The starting design is a 78-residue minibinder, a small protein built of three helices, aimed at an anti-sigma factor antagonist from Pseudonocardia. Proteins of this family typically bind an anti-sigma factor and so free the sigma factor it holds.

The target sequence, which may be one domain of a longer protein, is: MKPAGDELRPDGCEPTAGYPRQEQLIDVRRIDRPDAVVVAVSGAVDILTAPRLRAAVAVALERPDGRPVLVDLTDVKFFGSPGLNVLAESAEQASAKPGFQPLRVVVDSNRPVLRPIELTGYDAILALYHDIEDAVSGKSFN
The starting design is: SDDDDELIELVIRIYFLLRRLAVFVIETGRGIDRVIGLIDRFIRRLEESDNEDVQDFIEHFEHMRRNLIYVRYLLRNQ

In the modelled complex, helices 1 and 3 of the binder do most of the touching. On helix 1, I12, Y15, F16 and R19 lie against the target's S81, P82, L119 and T120, with R19 also reaching the target's I47. On helix 3, D53 and D56 form salt bridges with the target's R111 and R115, F57 rests on L119, H60 meets F78 and P116, and H63 hydrogen-bonds to D46. Further along, N67, Y70 and Y73 cover the target's L48 and Y19. Helix 2 mostly faces away.

Every structure and every verdict here is computed; nothing has been measured at the bench.

What happens when helix 2 takes I39T and helix 3 takes H60Q? The variant comes out far ahead in the prediction and becomes the working design. I39 has no steady target contact before or after. H60 sits on the target's F78 and P116; Q60 keeps F78 and adds a hydrogen bond to the backbone of F79. Glutamine's flexible, polar side chain probably suits this exposed loop, though the two mutations are not tested apart.

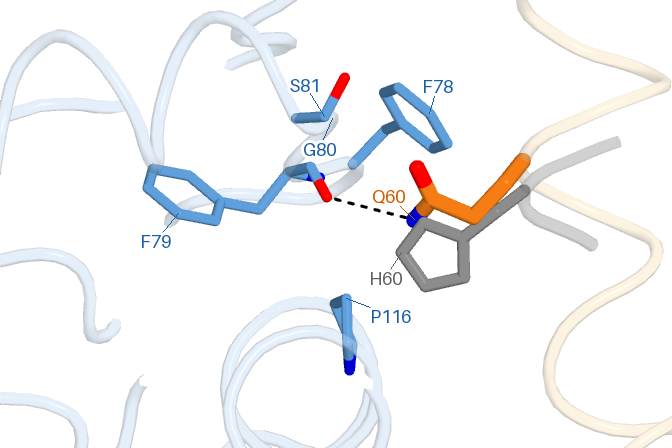
H60Q beside the target's F78, F79, G80, S81 and P116, with the old side chain in gray, the new one in orange and target residues in blue. Here and below, any dashes link polar atoms that lie close in one sampled model; the text follows the consensus of the predictions, so the two can differ.

Does trimming one carbon from helix 3, with I58V, matter? The variant comes out level in the prediction, so the working design stays. Neither side chain has a steady contact with the target, although the pose moves a little. The two residues are both greasy and close in size, which probably explains the small effect.

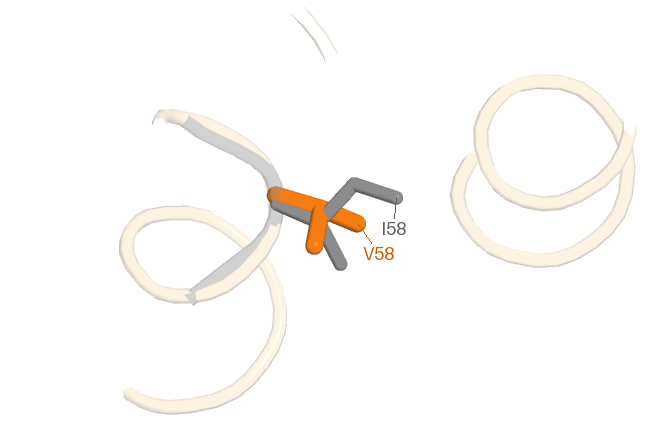
I58V on helix 3, with no target residue close enough to be drawn.

What do four mutations do together: I36M and I43F on helix 2, M64V and R65E on helix 3? This variant comes out far behind in the prediction, and the working design is kept. Beforehand, I43 grazes the target's R9, M64 grazes I47, and R65 sits near R9 with the same positive charge. Afterward the model is too unsure of the complex for contacts to be read. R65E should ease the charge clash on paper, so the contacts do not explain the drop, and the bundle hides which mutation is to blame.

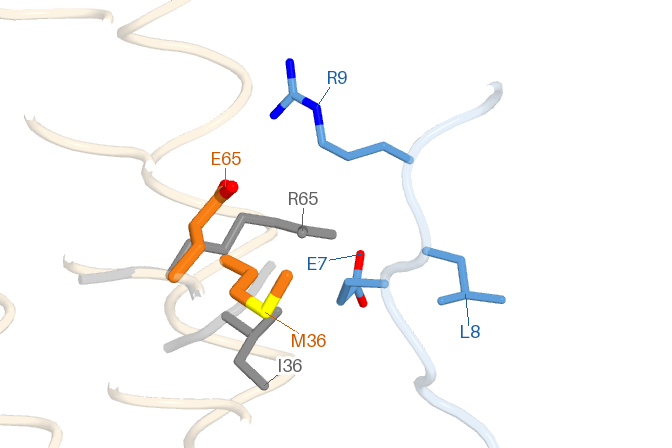
R65E and I36M near the target's E7, L8 and R9.

Can methionine stand in for the tyrosine near the end of helix 3, as Y70M? It comes out behind in the prediction, and the working design stands. Y70 touches the target's Y19 and L48 and hydrogen-bonds to the backbone of P20; M70 retains only Y19. Methionine is greasy but has no hydroxyl, so the lost hydrogen bond is a likely part of the cost.

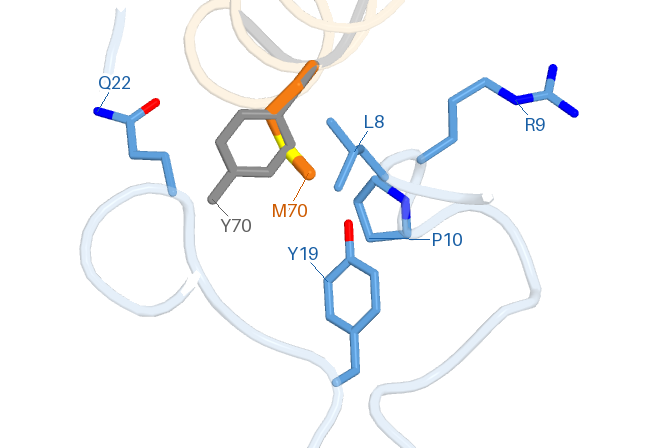
Y70M near the target's L8, R9, P10, Y19 and Q22.

And if I43 on helix 2 becomes a smaller, more polar residue, I43T? The variant comes out level in the prediction, so nothing is carried forward. I43 only brushes the target's R9, and T43 has no steady contact at all. Binder R19 also loses its hydrogen bond to the backbone of S81. With so little contact at 43 to begin with, there is probably little there to lose.

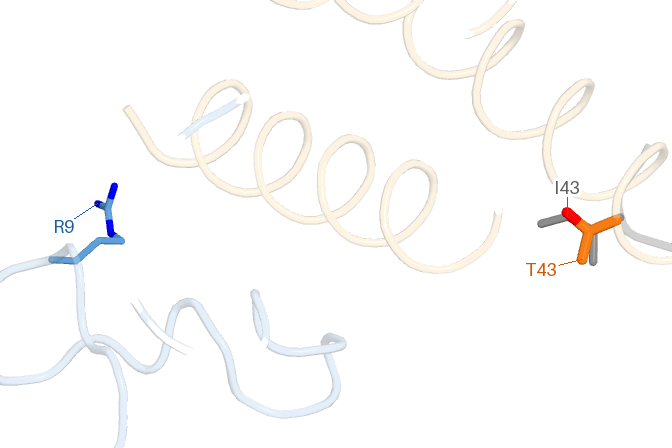
I43T near the target's R9.

What of G31Y, in the loop before helix 2, paired with E59Q on helix 3? The pair comes out far behind in the prediction, and the working design remains. G31 touches nothing on the target, while E59 lies against F78. The new complex is modelled without confidence, so its contacts say nothing useful. A bulky tyrosine in place of a loop glycine may disturb the fold, but E59Q could equally contribute.

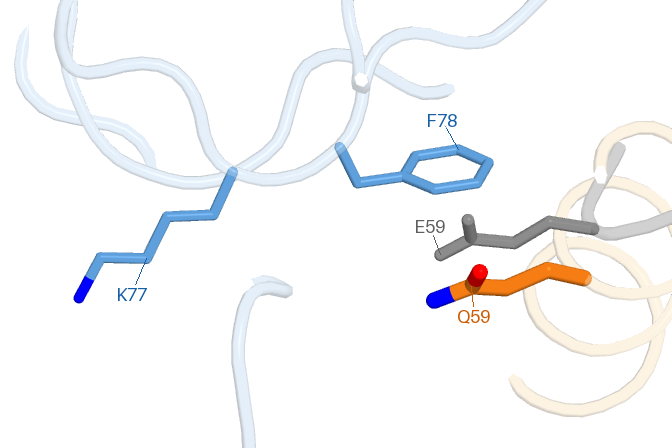
E59Q near the target's K77 and F78.

How does the interface take Y15I on helix 1 with Y73L on helix 3? This variant comes out far behind in the prediction and is set aside. Y15 gives up a hydrogen bond to the target's S81, and I15 merely skims that residue. Y73 rests on the target's Y19, whereas L73 has no steady contact. New contacts appear elsewhere, including F16 on Y122, but R19 loses both hydrogen bonds to S81. Losing polar partners around S81 probably hurts, though the two mutations cannot be separated.

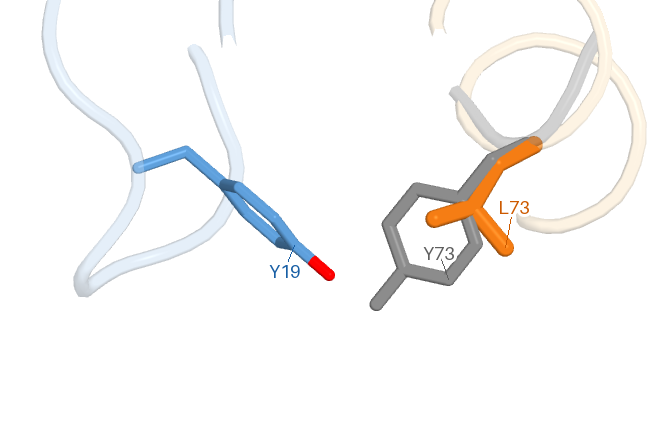
Y73L near the target's Y19.

Is the arginine near the tail of helix 3 needed, or will R76G do? The variant comes out level in the prediction, and the working design is unchanged. Neither residue has a steady target contact, and the pose shifts only in its placement. A side chain that touches nothing on the target probably has little to contribute there.

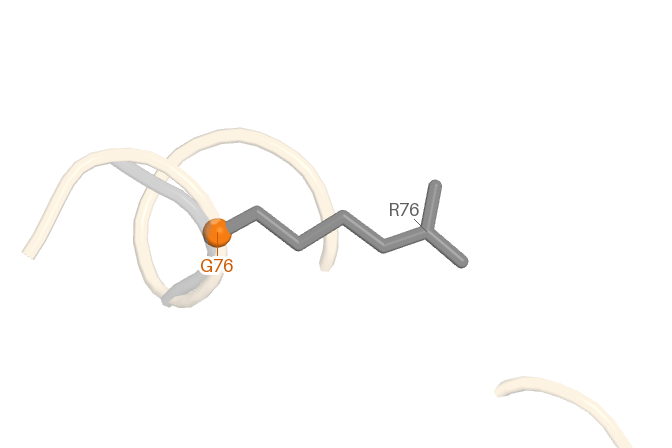
R76G near the end of helix 3, with no target residue close enough to be drawn.

What if position 43 takes an aromatic ring, I43Y, alongside E62D on helix 3? It comes out far behind in the prediction, and the working design holds. I43 has just its faint touch on the target's R9, E62 has no steady contact, and the altered complex cannot be placed with confidence. The contacts do not explain so large a fall. A bulky ring may fit poorly at 43, but that is only a guess while E62D comes along.

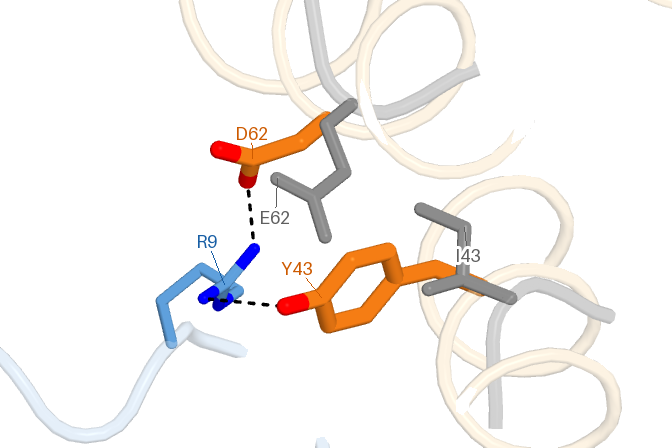
I43Y and E62D, with the target's R9.

How about I12L and F16Y on helix 1 with E62D and Y70H on helix 3? The four together come out far behind in the prediction, so none is kept. Three of the positions matter at the interface: I12 lies on the target's L119 and T120, F16 on S81 and T120, and Y70 on Y19 and L48 with its hydrogen bond to P20's backbone. The new model is too uncertain to show what replaces them. Changing three contact residues at once is a plausible cause, with no way to share out the blame.

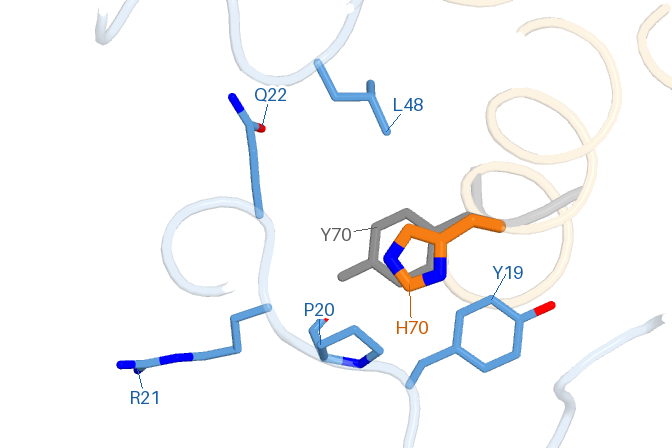
Y70H near the target's Y19, P20, R21, Q22 and L48.

Can a short threonine replace the long arginine on helix 1, as R19T? The variant comes out far ahead in the prediction and becomes the new working design. R19 covers the target's I47, S81 and P82 and hydrogen-bonds to S81 through both its side chain and its backbone. T19 keeps I47, P82 and one hydrogen bond to S81. A count of contacts would not foresee the gain; perhaps a small, uncharged, polar residue simply suits this spot better. Because the mutation is alone, the credit is its own.

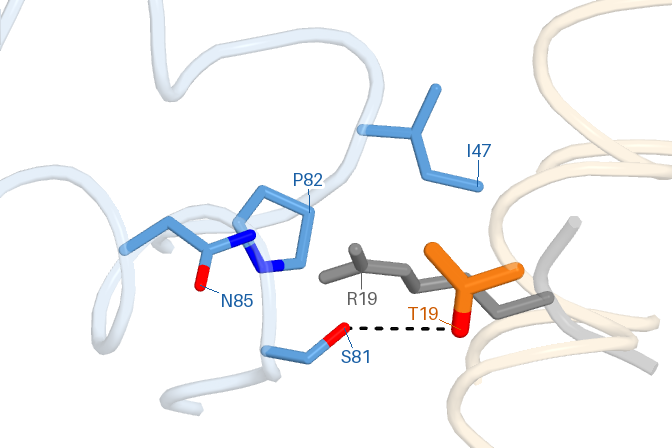
R19T near the target's I47, S81, P82 and N85.

Does E6I, near the start of helix 1, change anything? It comes out level in the prediction, and the working design stays. Neither E6 nor I6 steadily touches the target, though Y73 picks up the target's P15 as the pose shifts. Swapping a charge for a greasy side chain probably matters little to binding where no target residue is near.

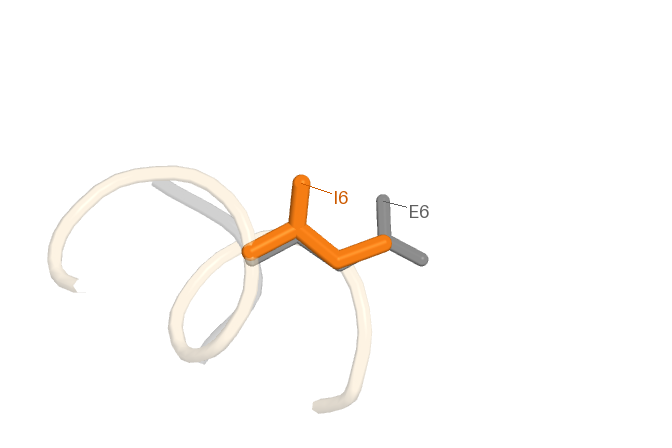
E6I near the start of helix 1, with no target residue close enough to be drawn.

What do F16Y and V23I on helix 1 do with D33S and R44H on helix 2? The variant comes out level in the prediction and is not carried forward. F16 spans the target's S81 and T120; Y16 keeps only S81. I23 stays on I47 as V23 did, and positions 33 and 44 touch nothing steadily. I12 and F57 also let go of T120. Tyrosine keeps the aromatic ring, which may soften the change, but a bundle can hide opposing effects.

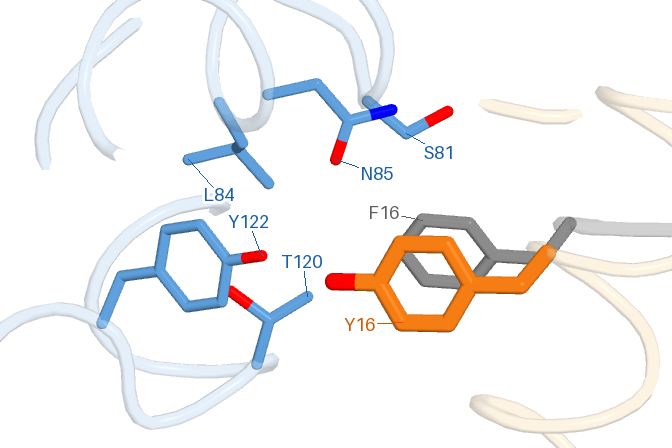
F16Y near the target's S81, L84, N85, T120 and Y122.

Can a greasy ring replace an acid facing two arginines, as in D56F on helix 3? It comes out level in the prediction, so the working design keeps its aspartate. D56 forms salt bridges with the target's R111 and R115. F56 gives those up and lies on R115, P116 and L119 instead. Hydrophobic contact probably makes up for the lost charge pairing, so this patch seems open to either chemistry.

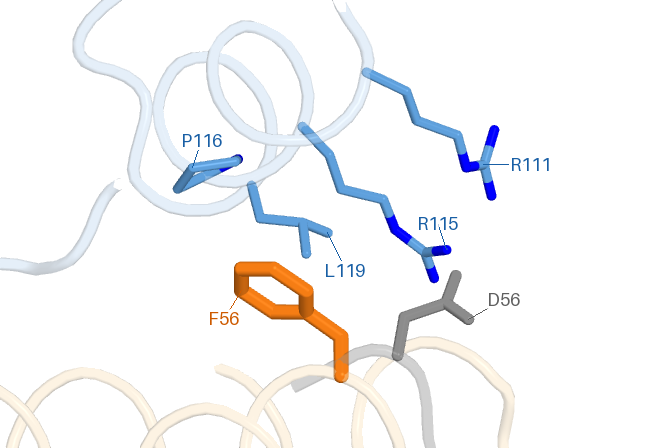
D56F near the target's R111, R115, P116 and L119.

What follows from Y15F on helix 1, D33E and D40N on helix 2, and F57Y on helix 3? The variant comes out far behind in the prediction and is dropped. Y15 touches S81 and hydrogen-bonds to its backbone; F15 turns to F78 instead. F57 covers L119 and T120, while Y57 just grazes P116. E9 gains a salt bridge with R115, yet the total still falls. The added hydroxyl at 57 may sit badly against a greasy surface, but Y15F changes in the same step.

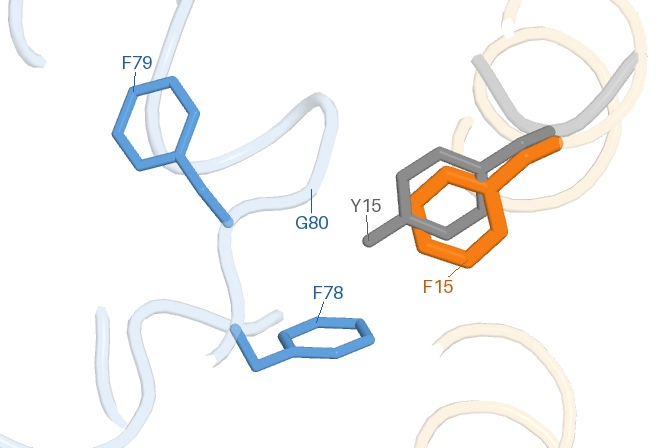
Y15F near the target's F78, F79 and G80.

What about D5R, Y15L and V23K on helix 1 with E52D on helix 3? The variant comes out ahead in the prediction, plainly though not hugely, and becomes the working design. L15 still rests on S81 but loses tyrosine's hydrogen bond to its backbone. K23 only grazes I47, where V23 lay against it, and positions 5 and 52 have no steady contact. Meanwhile F16 spreads onto L84, N85 and Y122. That wider aromatic contact may outweigh the losses, but no single mutation can claim the gain.

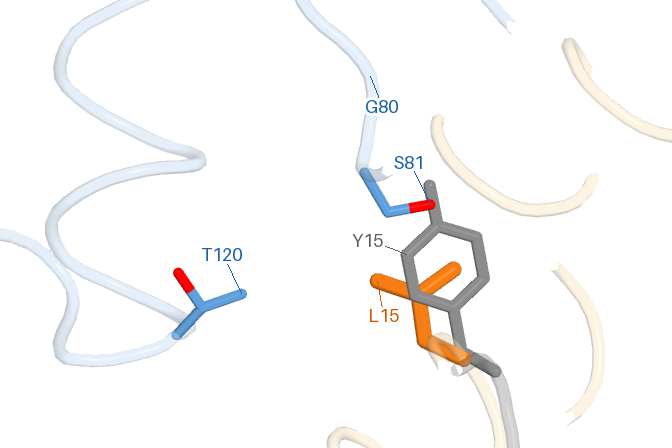
Y15L near the target's G80, S81 and T120.

And I12K on helix 1 with F57E, M64R and Y70M on helix 3? The variant comes out far behind in the prediction, and the working design is kept. I12 rests on the target's T120, F57 on L119, M64 on I47 and Y70 on L48. After the change, no reliable arrangement emerges. Three of the four mutations put charge where greasy side chains meet the target, a likely source of trouble, though the bundle does not prove it for any one.

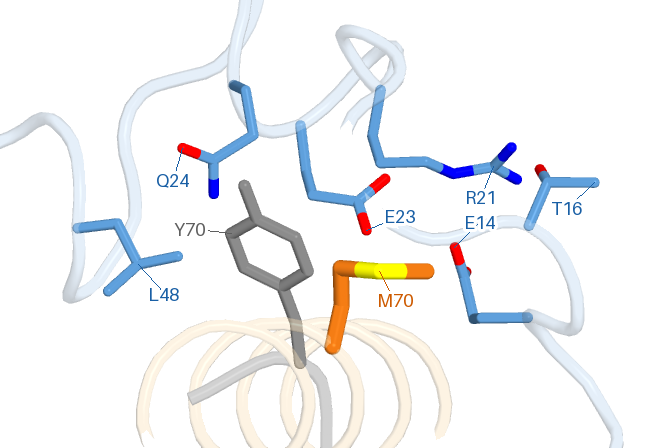
Y70M near the target's E14, T16, R21, E23, Q24 and L48.

The best design overall is therefore the one carrying D5R, Y15L, R19T, V23K, I39T, E52D and H60Q. It comes out far ahead of the starting design in the prediction, with a confidently modelled interface: SDDDRELIELVIRILFLLTRLAKFVIETGRGIDRVIGLTDRFIRRLEESDNDDVQDFIEQFEHMRRNLIYVRYLLRNQ

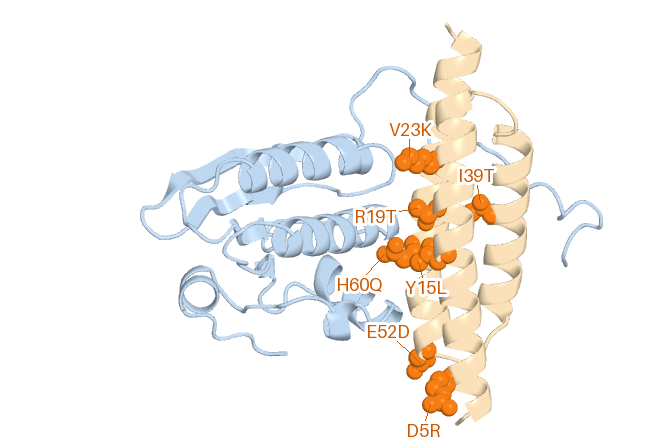
The whole final complex, target in pale blue and binder in pale orange, with the side chains that differ from the start as orange spheres.

What, then, does this target want from a binder? The predictions favor a greasy stripe on helix 1, with I12 on T120 and F16 spread over S81, L84, N85, T120 and Y122. Between them, position 19 favors a small polar threonine, the clearest single lesson here. Position 15 is less settled: leucine appears in a winning bundle, isoleucine and phenylalanine in losing ones.

On helix 3, the predictions favor F57 against L119, while D53 and D56 pair with the target's arginines; at 56, phenylalanine does about as well. Q60 suits the loop at F78 to S81, H63 and N67 hydrogen-bond to D46, and Y70 covers L48. Tyrosine is the safer choice at 70, since methionine alone falls behind.

What to avoid is charge at greasy contacts such as 12, 57 and 64, and aromatic rings at 43, both with the doubt that comes from bundled mutations. Positions that touch nothing, such as 6, 58 and 76, tolerate the single changes tried, so they offer room to adjust other properties.